Biochemist: The target is Sm D2, a small nuclear ribonucleoprotein from Didymellaceae fungi. Its sequence is: MVDAKIQELLSKPRSELTEYEVSQVEEHELTTGPLSILQTAVRSRTQVLISCRNNRKILARVKAFDRHCNMVLENAKEMWTETPRLANGAQGRKVNKDRFISKLFLRGDSVILVLLS

The 74-residue minibinder starts as: MKEYPKEVEEAILENLDEILDLAEFLGISVEELLSMPMVLPSKRGRKLYALDGYKLSDEAMEEVKRRAKEREKQ

Modelled complex:
């Protein structure tokens, strides 16, 4: 939903808004746009798949998040591949690895994308 | 159906290698992946972009398809 009042508030710096106006913008952000996607995942308790900059993918439930995509994740399955070295020094086949992490704080600057599943 | 703003299209193209990698990981086409709800943080973390059911311009979609084909040939 697009509201002319909210559009006006979004065009201003946060420093120009009253406390009430900030609360309206924040509510709008949680109901529309990218934060609403994360809010949906939190409310529905569905897993998300996160691609991270360290070549890790994380399948987890989002417990909490903020506007910078910092996240508290629960029951995370972290997944990656490794290429082992053989006894003769040559590269072996890639091996899929994972580990379970019951609770994980993920910095938003490590996130490349978040997919709802 | 509305097209994404140019800024969102640019973010998709900037992160296209990782998007294609995720499509390969999931075993689905890039077109199918791009139709799913996703959040893309900017590189600096100052903005978030939503992939939420709008469409890419024809020019952007052609570029996506071109790079997907190049990736398959490697």
């Amino acid at each position: 939903m697009v509201d002319a009042k909210i559009q006006e508030l979004l065009s201003k710096p946060r420093s120009e808004l009253t406390e009430y106006e900030v609360s309206q913008v924040e509510e709008h952000e949680l109901t529309t746009g990218p934060l609403s996607i994360l809010q949906t995942a939190v409310r529905s308790r569905t897993q998300v798949l996160i691609s991270c900059r360290n070549n890790r993918k994380i399948l987890a439930r989002v417990k909490a998040f903020d506007r910078h995509c910092n996240m508290v994740l629960e029951n995370a399955k972290e997944m990656w591949t490794e290429t082992p070295r053989l006894a003769n020094g040559a590269q072996g086949r890639k091996v899929n690895k994972d580990r379970f992490i019951s609770k994980l704080f993920l910095r938003g600057d490590s996130v490349i994308l978040v997919l709802l599943s | 159906m509305k097209e994404y703003p140019k800024e969102v299209e640019e973010a998709i193209l900037e992160n296209l290698d990782e998007i294609l990698d995720l499509a390969e990981f999931l075993g689905i086409s890039v077109e199918e992946l791009l139709s799913m709800p996703m959040v893309l943080p900017s590189k600096r973390g100052r903005k978030l972009y939503a992939l939420d059911g709008y469409k890419l311009s024809d020019e952007a979609m052609e570029e996506v398809k071109r790079r997907a084909k190049e990736r398959e040939k490697q």

Where does it sit?

Structural biologist: Along the target's strand from I112 to L115, pairing backbones with it. The binder's helices cover target L49, K57 and L115, while its strands reach the helix carrying target P34. All structures and outcomes here are model predictions, untested by experiment. Each design mutates the best binder so far, which we call the reference.

Biochemist: For binding, is P41->R an upgrade or a downgrade?

Structural biologist: A predicted upgrade, and it becomes the reference. Proline, in the binder's first strand, rested against target C69 and V111. Arginine hydrogen-bonds to the backbone of target H68, G108 and V111, and pairs its own backbone with I112. Proline has no amide hydrogen to donate, so replacing it plausibly extends the strand pairing.

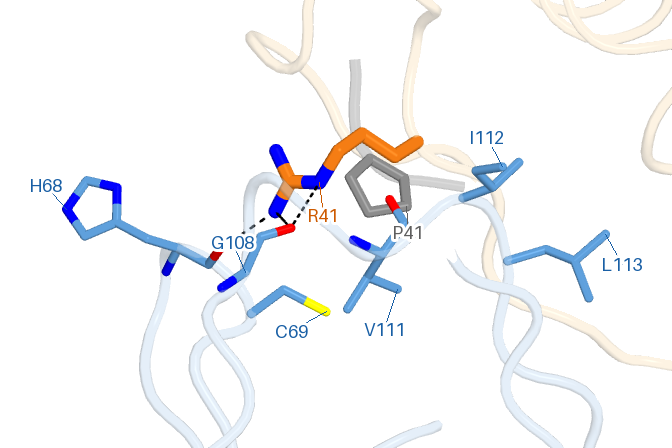
P41->R, with the old side chain gray, the new one orange and target residues, including H68, G108, V111 and I112, blue. Dashes in these pictures mark polar contacts in a single prediction; some don't hold up in repeat predictions, and the text doesn't count them.

Biochemist: Weaker or stronger with Y49->K?

Structural biologist: Neither, by prediction. Both side chains, on the binder's second strand, only graze target P34, so the ring probably contributes little.

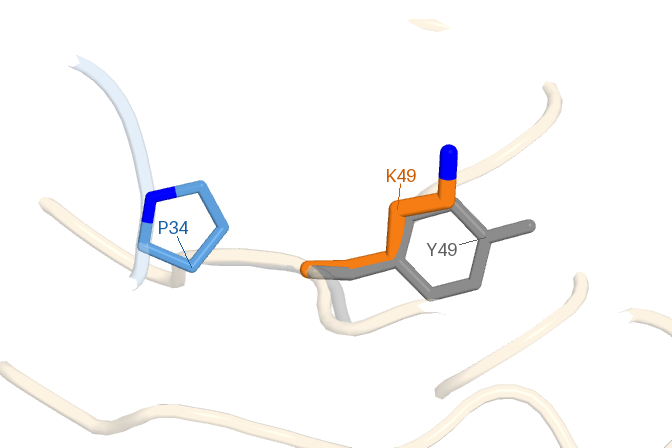
Y49->K beside target P34.

Biochemist: Before I order L22->H with P37->A, do they hurt binding?

Structural biologist: Yes, predicted binding suffers badly. In the first helix, histidine keeps leucine's contacts with target L49, K57 and L113 and adds a hydrogen bond to S51. Alanine keeps the loop's backbone bond to target L116. Burying a polar ring or loosening the loop could be costly, but I can't separate the two.

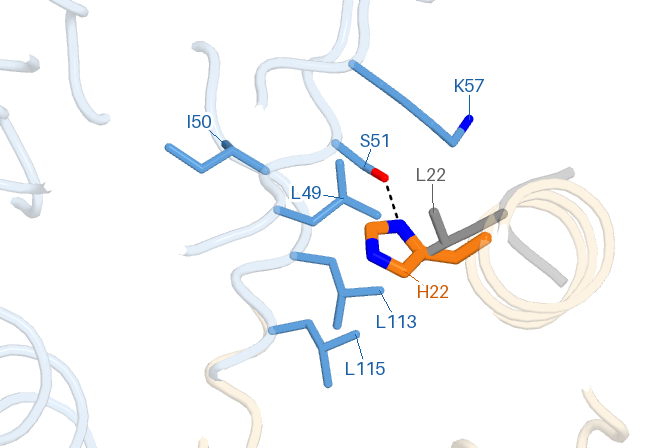
L22->H among target L49, S51, K57 and L113.

Biochemist: Would K47->P make the binder better?

Structural biologist: Probably not; it looks unchanged in the model. Neither residue at this second-strand position makes lasting contact with the target.

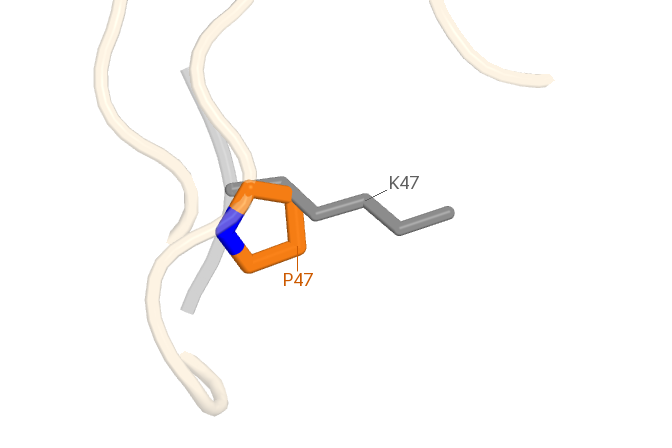
K47->P, with no target residue close enough to draw.

Biochemist: Is V39->M an upgrade or a downgrade?

Structural biologist: A sideways move in the predictions, so the reference stays. Methionine keeps valine's contacts with target P34 and I37 and its backbone bond to V114, while its longer side chain reaches L38, C69 and V114. Meanwhile, binder R41 loses its bond to target H68, which may offset the extra packing.

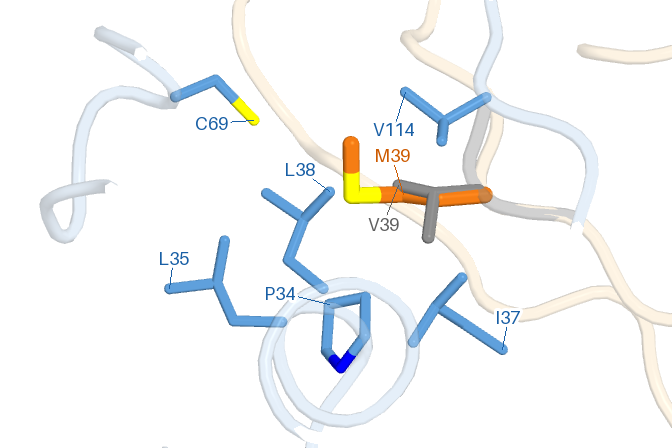
V39->M among target P34, I37, L38, C69 and V114.

Biochemist: Weaker or stronger with L33->Y?

Structural biologist: Much weaker, as predicted. Leucine in the second helix lies against target L115; with tyrosine, the model cannot place the binder reliably. The larger ring may not fit, though that is a guess without a trustworthy structure.

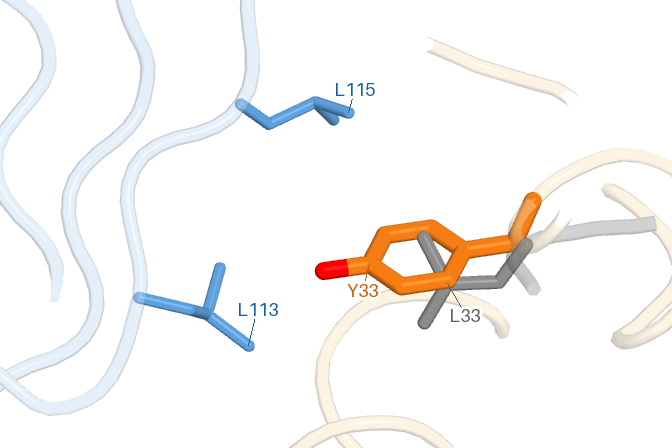
L33->Y near target L113 and L115.

Biochemist: Do M36->E and L40->F together hurt binding?

Structural biologist: Yes, the prediction is worse. Glutamate still touches target L115 from the loop, but puts a charge where methionine offered a hydrophobic surface. On the first strand, phenylalanine keeps leucine's contact with target L113 and loses I112. Either could be responsible.

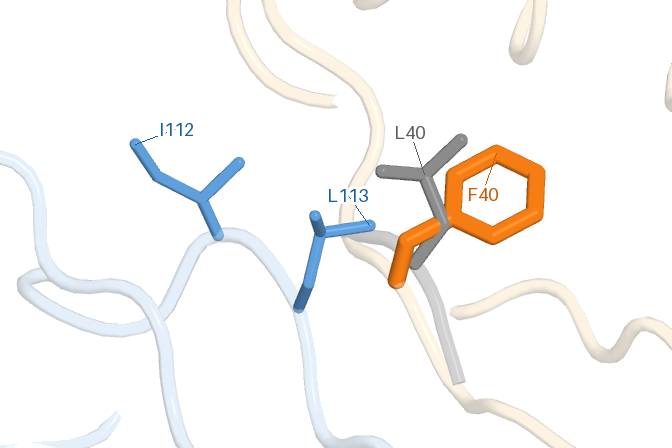
L40->F near target I112 and L113.

Biochemist: Would A50->S improve the binder?

Structural biologist: Probably not; it looks worse computationally. Both residues sit on the second strand against target P34. I infer that the nonpolar proline ring suits a methyl group better than a hydroxyl, which gains no hydrogen bond to the target.

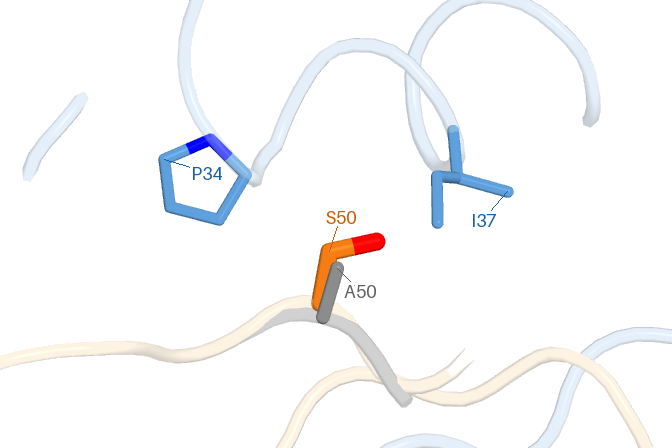
A50->S near target P34 and I37.

Biochemist: Upgrade or downgrade for F25->Q?

Structural biologist: A predicted downgrade. Phenylalanine in the first helix touches target K57 and M79; glutamine keeps only K57, and neighboring binder L26 loses target L49. A broad hydrophobic ring seems to cover this patch better.

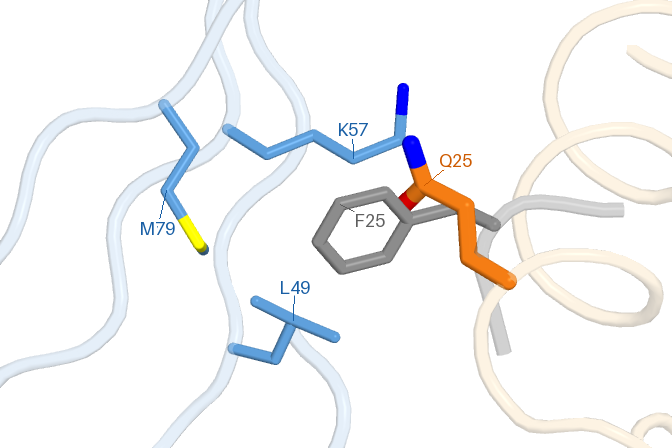
F25->Q near target L49, K57 and M79.

Biochemist: Weaker or stronger with L22->I?

Structural biologist: Neither is expected. Isoleucine retains target L113 but gives up L49 and K57, while binder F25 picks up L49. That neighbor may compensate, and the position stays hydrophobic.

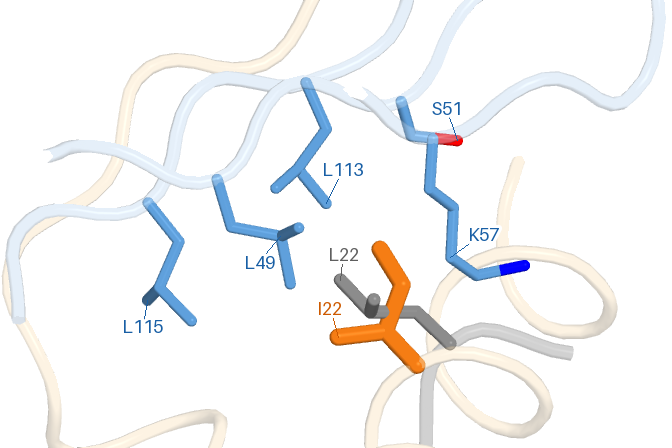
L22->I near target L49, K57 and L113.

Biochemist: Before I order F25->L with L40->Y, does binding suffer?

Structural biologist: Yes, severely in the model. Leucine at 25 keeps target K57 and exchanges M79 for L49. Tyrosine at 40 holds target L113 but loses I112. Both losses echo earlier designs, though neither mutation is isolated here.

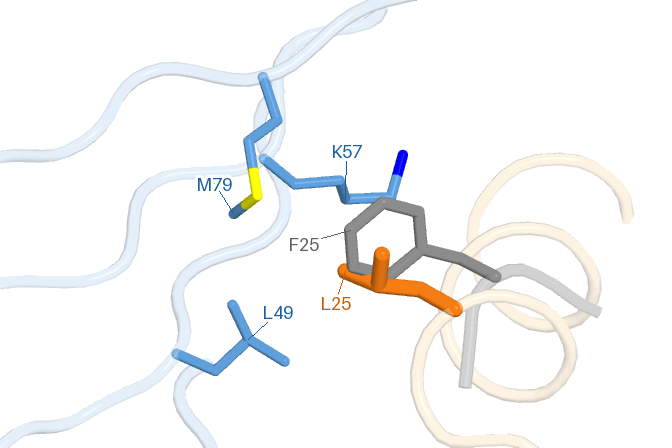
F25->L near target L49, K57 and M79.

Biochemist: Would M38->Y with Y49->W make it better?

Structural biologist: Probably not; the pair is predicted to be worse. Tyrosine on the first strand adds target L113 to methionine's contact with L115, while tryptophan still only brushes target P34. Binder L22 loses target L113 and binder R41 loses its bond to H68, despite gains elsewhere. The added bulk may displace useful packing, but I can't say which ring matters.

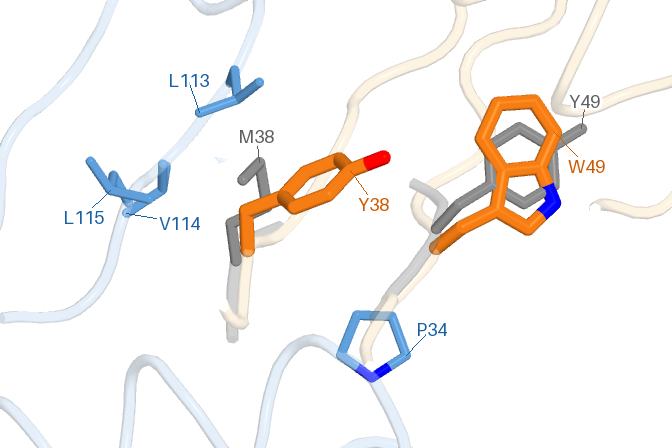
M38->Y and Y49->W with target P34, L113, V114 and L115.

Biochemist: Are M36->V and P37->W an upgrade or a downgrade?

Structural biologist: A large predicted downgrade. Valine still touches target L115. Tryptophan contacts target I37 and L116, but proline's backbone bond to L116 is gone. Binder L33 also loses target L115, and binder L22 loses L49. Together, the loop mutations may unseat the neighboring helices.

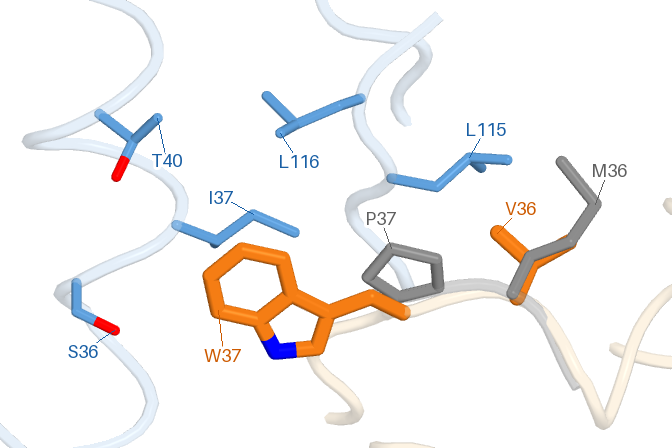
M36->V and P37->W near target I37, L115 and L116.

Biochemist: Weaker or stronger with A50->F?

Structural biologist: Far weaker, according to the model. The ring reaches target I37 as well as P34, but binder P37 loses its backbone bond to target L116, and binder L40 loses I112. It probably wedges the paired strands apart.

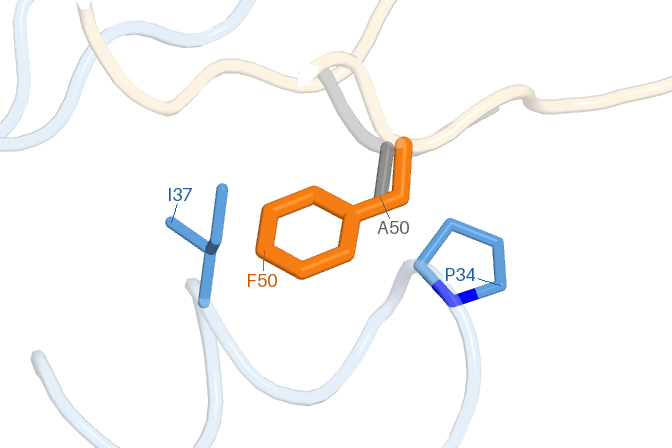
A50->F against target P34 and I37.

Biochemist: Does A50->W hurt binding?

Structural biologist: Yes, predicted binding drops sharply. Tryptophan adds target G33 to alanine's P34 contact, but the backbone bond to target L116 disappears again, along with binder L33's contact with L115. Taken with serine and phenylalanine, this suggests that the position needs to be both small and nonpolar.

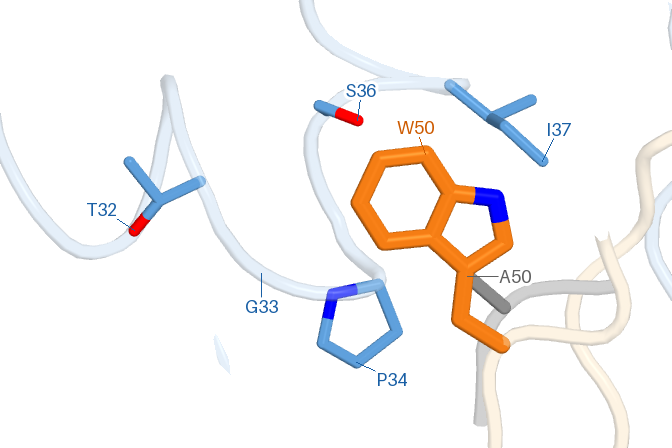
A50->W against target G33 and P34.

Biochemist: Would L40->Y with R41->Y improve things?

Structural biologist: Probably not; it looks far worse, with no dependable predicted placement. In the reference, leucine covers target I112 and L113, and arginine bonds to the backbone of H68, G108 and V111. Tyrosine is unlikely to reproduce that network, but either mutation could contribute.

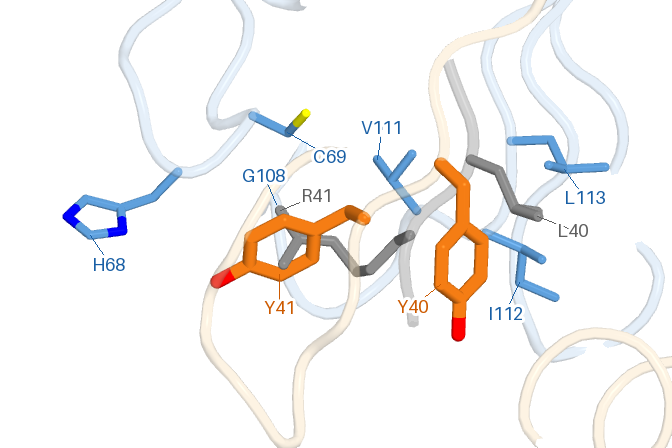
L40->Y and R41->Y near target H68, G108, V111, I112 and L113.

Biochemist: Is V8->T with V39->M an upgrade or a downgrade?

Structural biologist: A predicted upgrade, and the new reference. Methionine again extends valine's packing to target L38, C69 and V114. Position 8, in the first helix, has no persistent target contact as either valine or threonine. Elsewhere, binder I19 gains target L113 and binder F25 gains L49, while binder R41 loses its bond to V111. V39->M alone was neutral, so V8->T seems to matter, by itself or in combination; the contacts don't explain how.

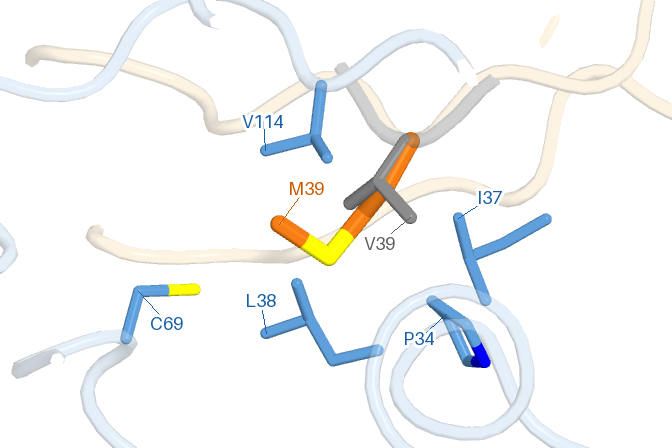
V39->M with target P34, I37, L38, C69 and V114.

Biochemist: Which design comes out best overall?

Structural biologist: The one carrying V8->T, V39->M and P41->R. It is predicted to bind far better than the start, with a confidently modelled interface. Its sequence is: MKEYPKETEEAILENLDEILDLAEFLGISVEELLSMPMMLRSKRGRKLYALDGYKLSDEAMEEVKRRAKEREKQ

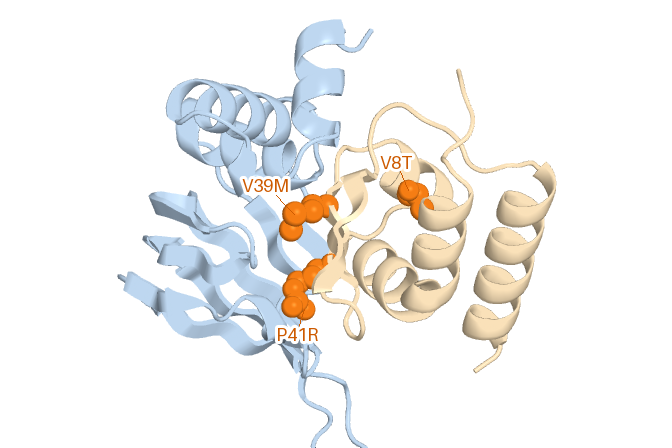
The final complex, with the target pale blue, the binder pale orange and side chains that differ from the start as orange spheres.

Biochemist: So what does this target want from a binder?

Structural biologist: The predictions favor a paired strand surrounded by well-fitted hydrophobic side chains. Binder positions 37, 39 and 41 make backbone bonds to target L116, V114 and I112. Arginine suits 41, where it also reaches the backbone of target G108. Valine or methionine fits 39, with methionine alongside T8 in the best design.

On the binder's first helix, they favor leucine or isoleucine at 22 and phenylalanine at 25, covering the patch around target L49, K57 and M79. Binder D21 forms a salt bridge with target K57, though it was never varied. Keep binder L33, M36 and M38 against target L115, L40 against I112 and L113, and A50 against P34. Binder positions 47 and 49 seem more tolerant.

Avoid bulk or a hydroxyl at binder position 50, tyrosine at 33 and glutamine at 25. Aromatics at 38 or 40, histidine at 22 and changes to the loop at 36 and 37 also look unfavorable, although they only appeared in paired mutations. Extra contacts alone are a poor guide, especially when they come at the cost of backbone pairing.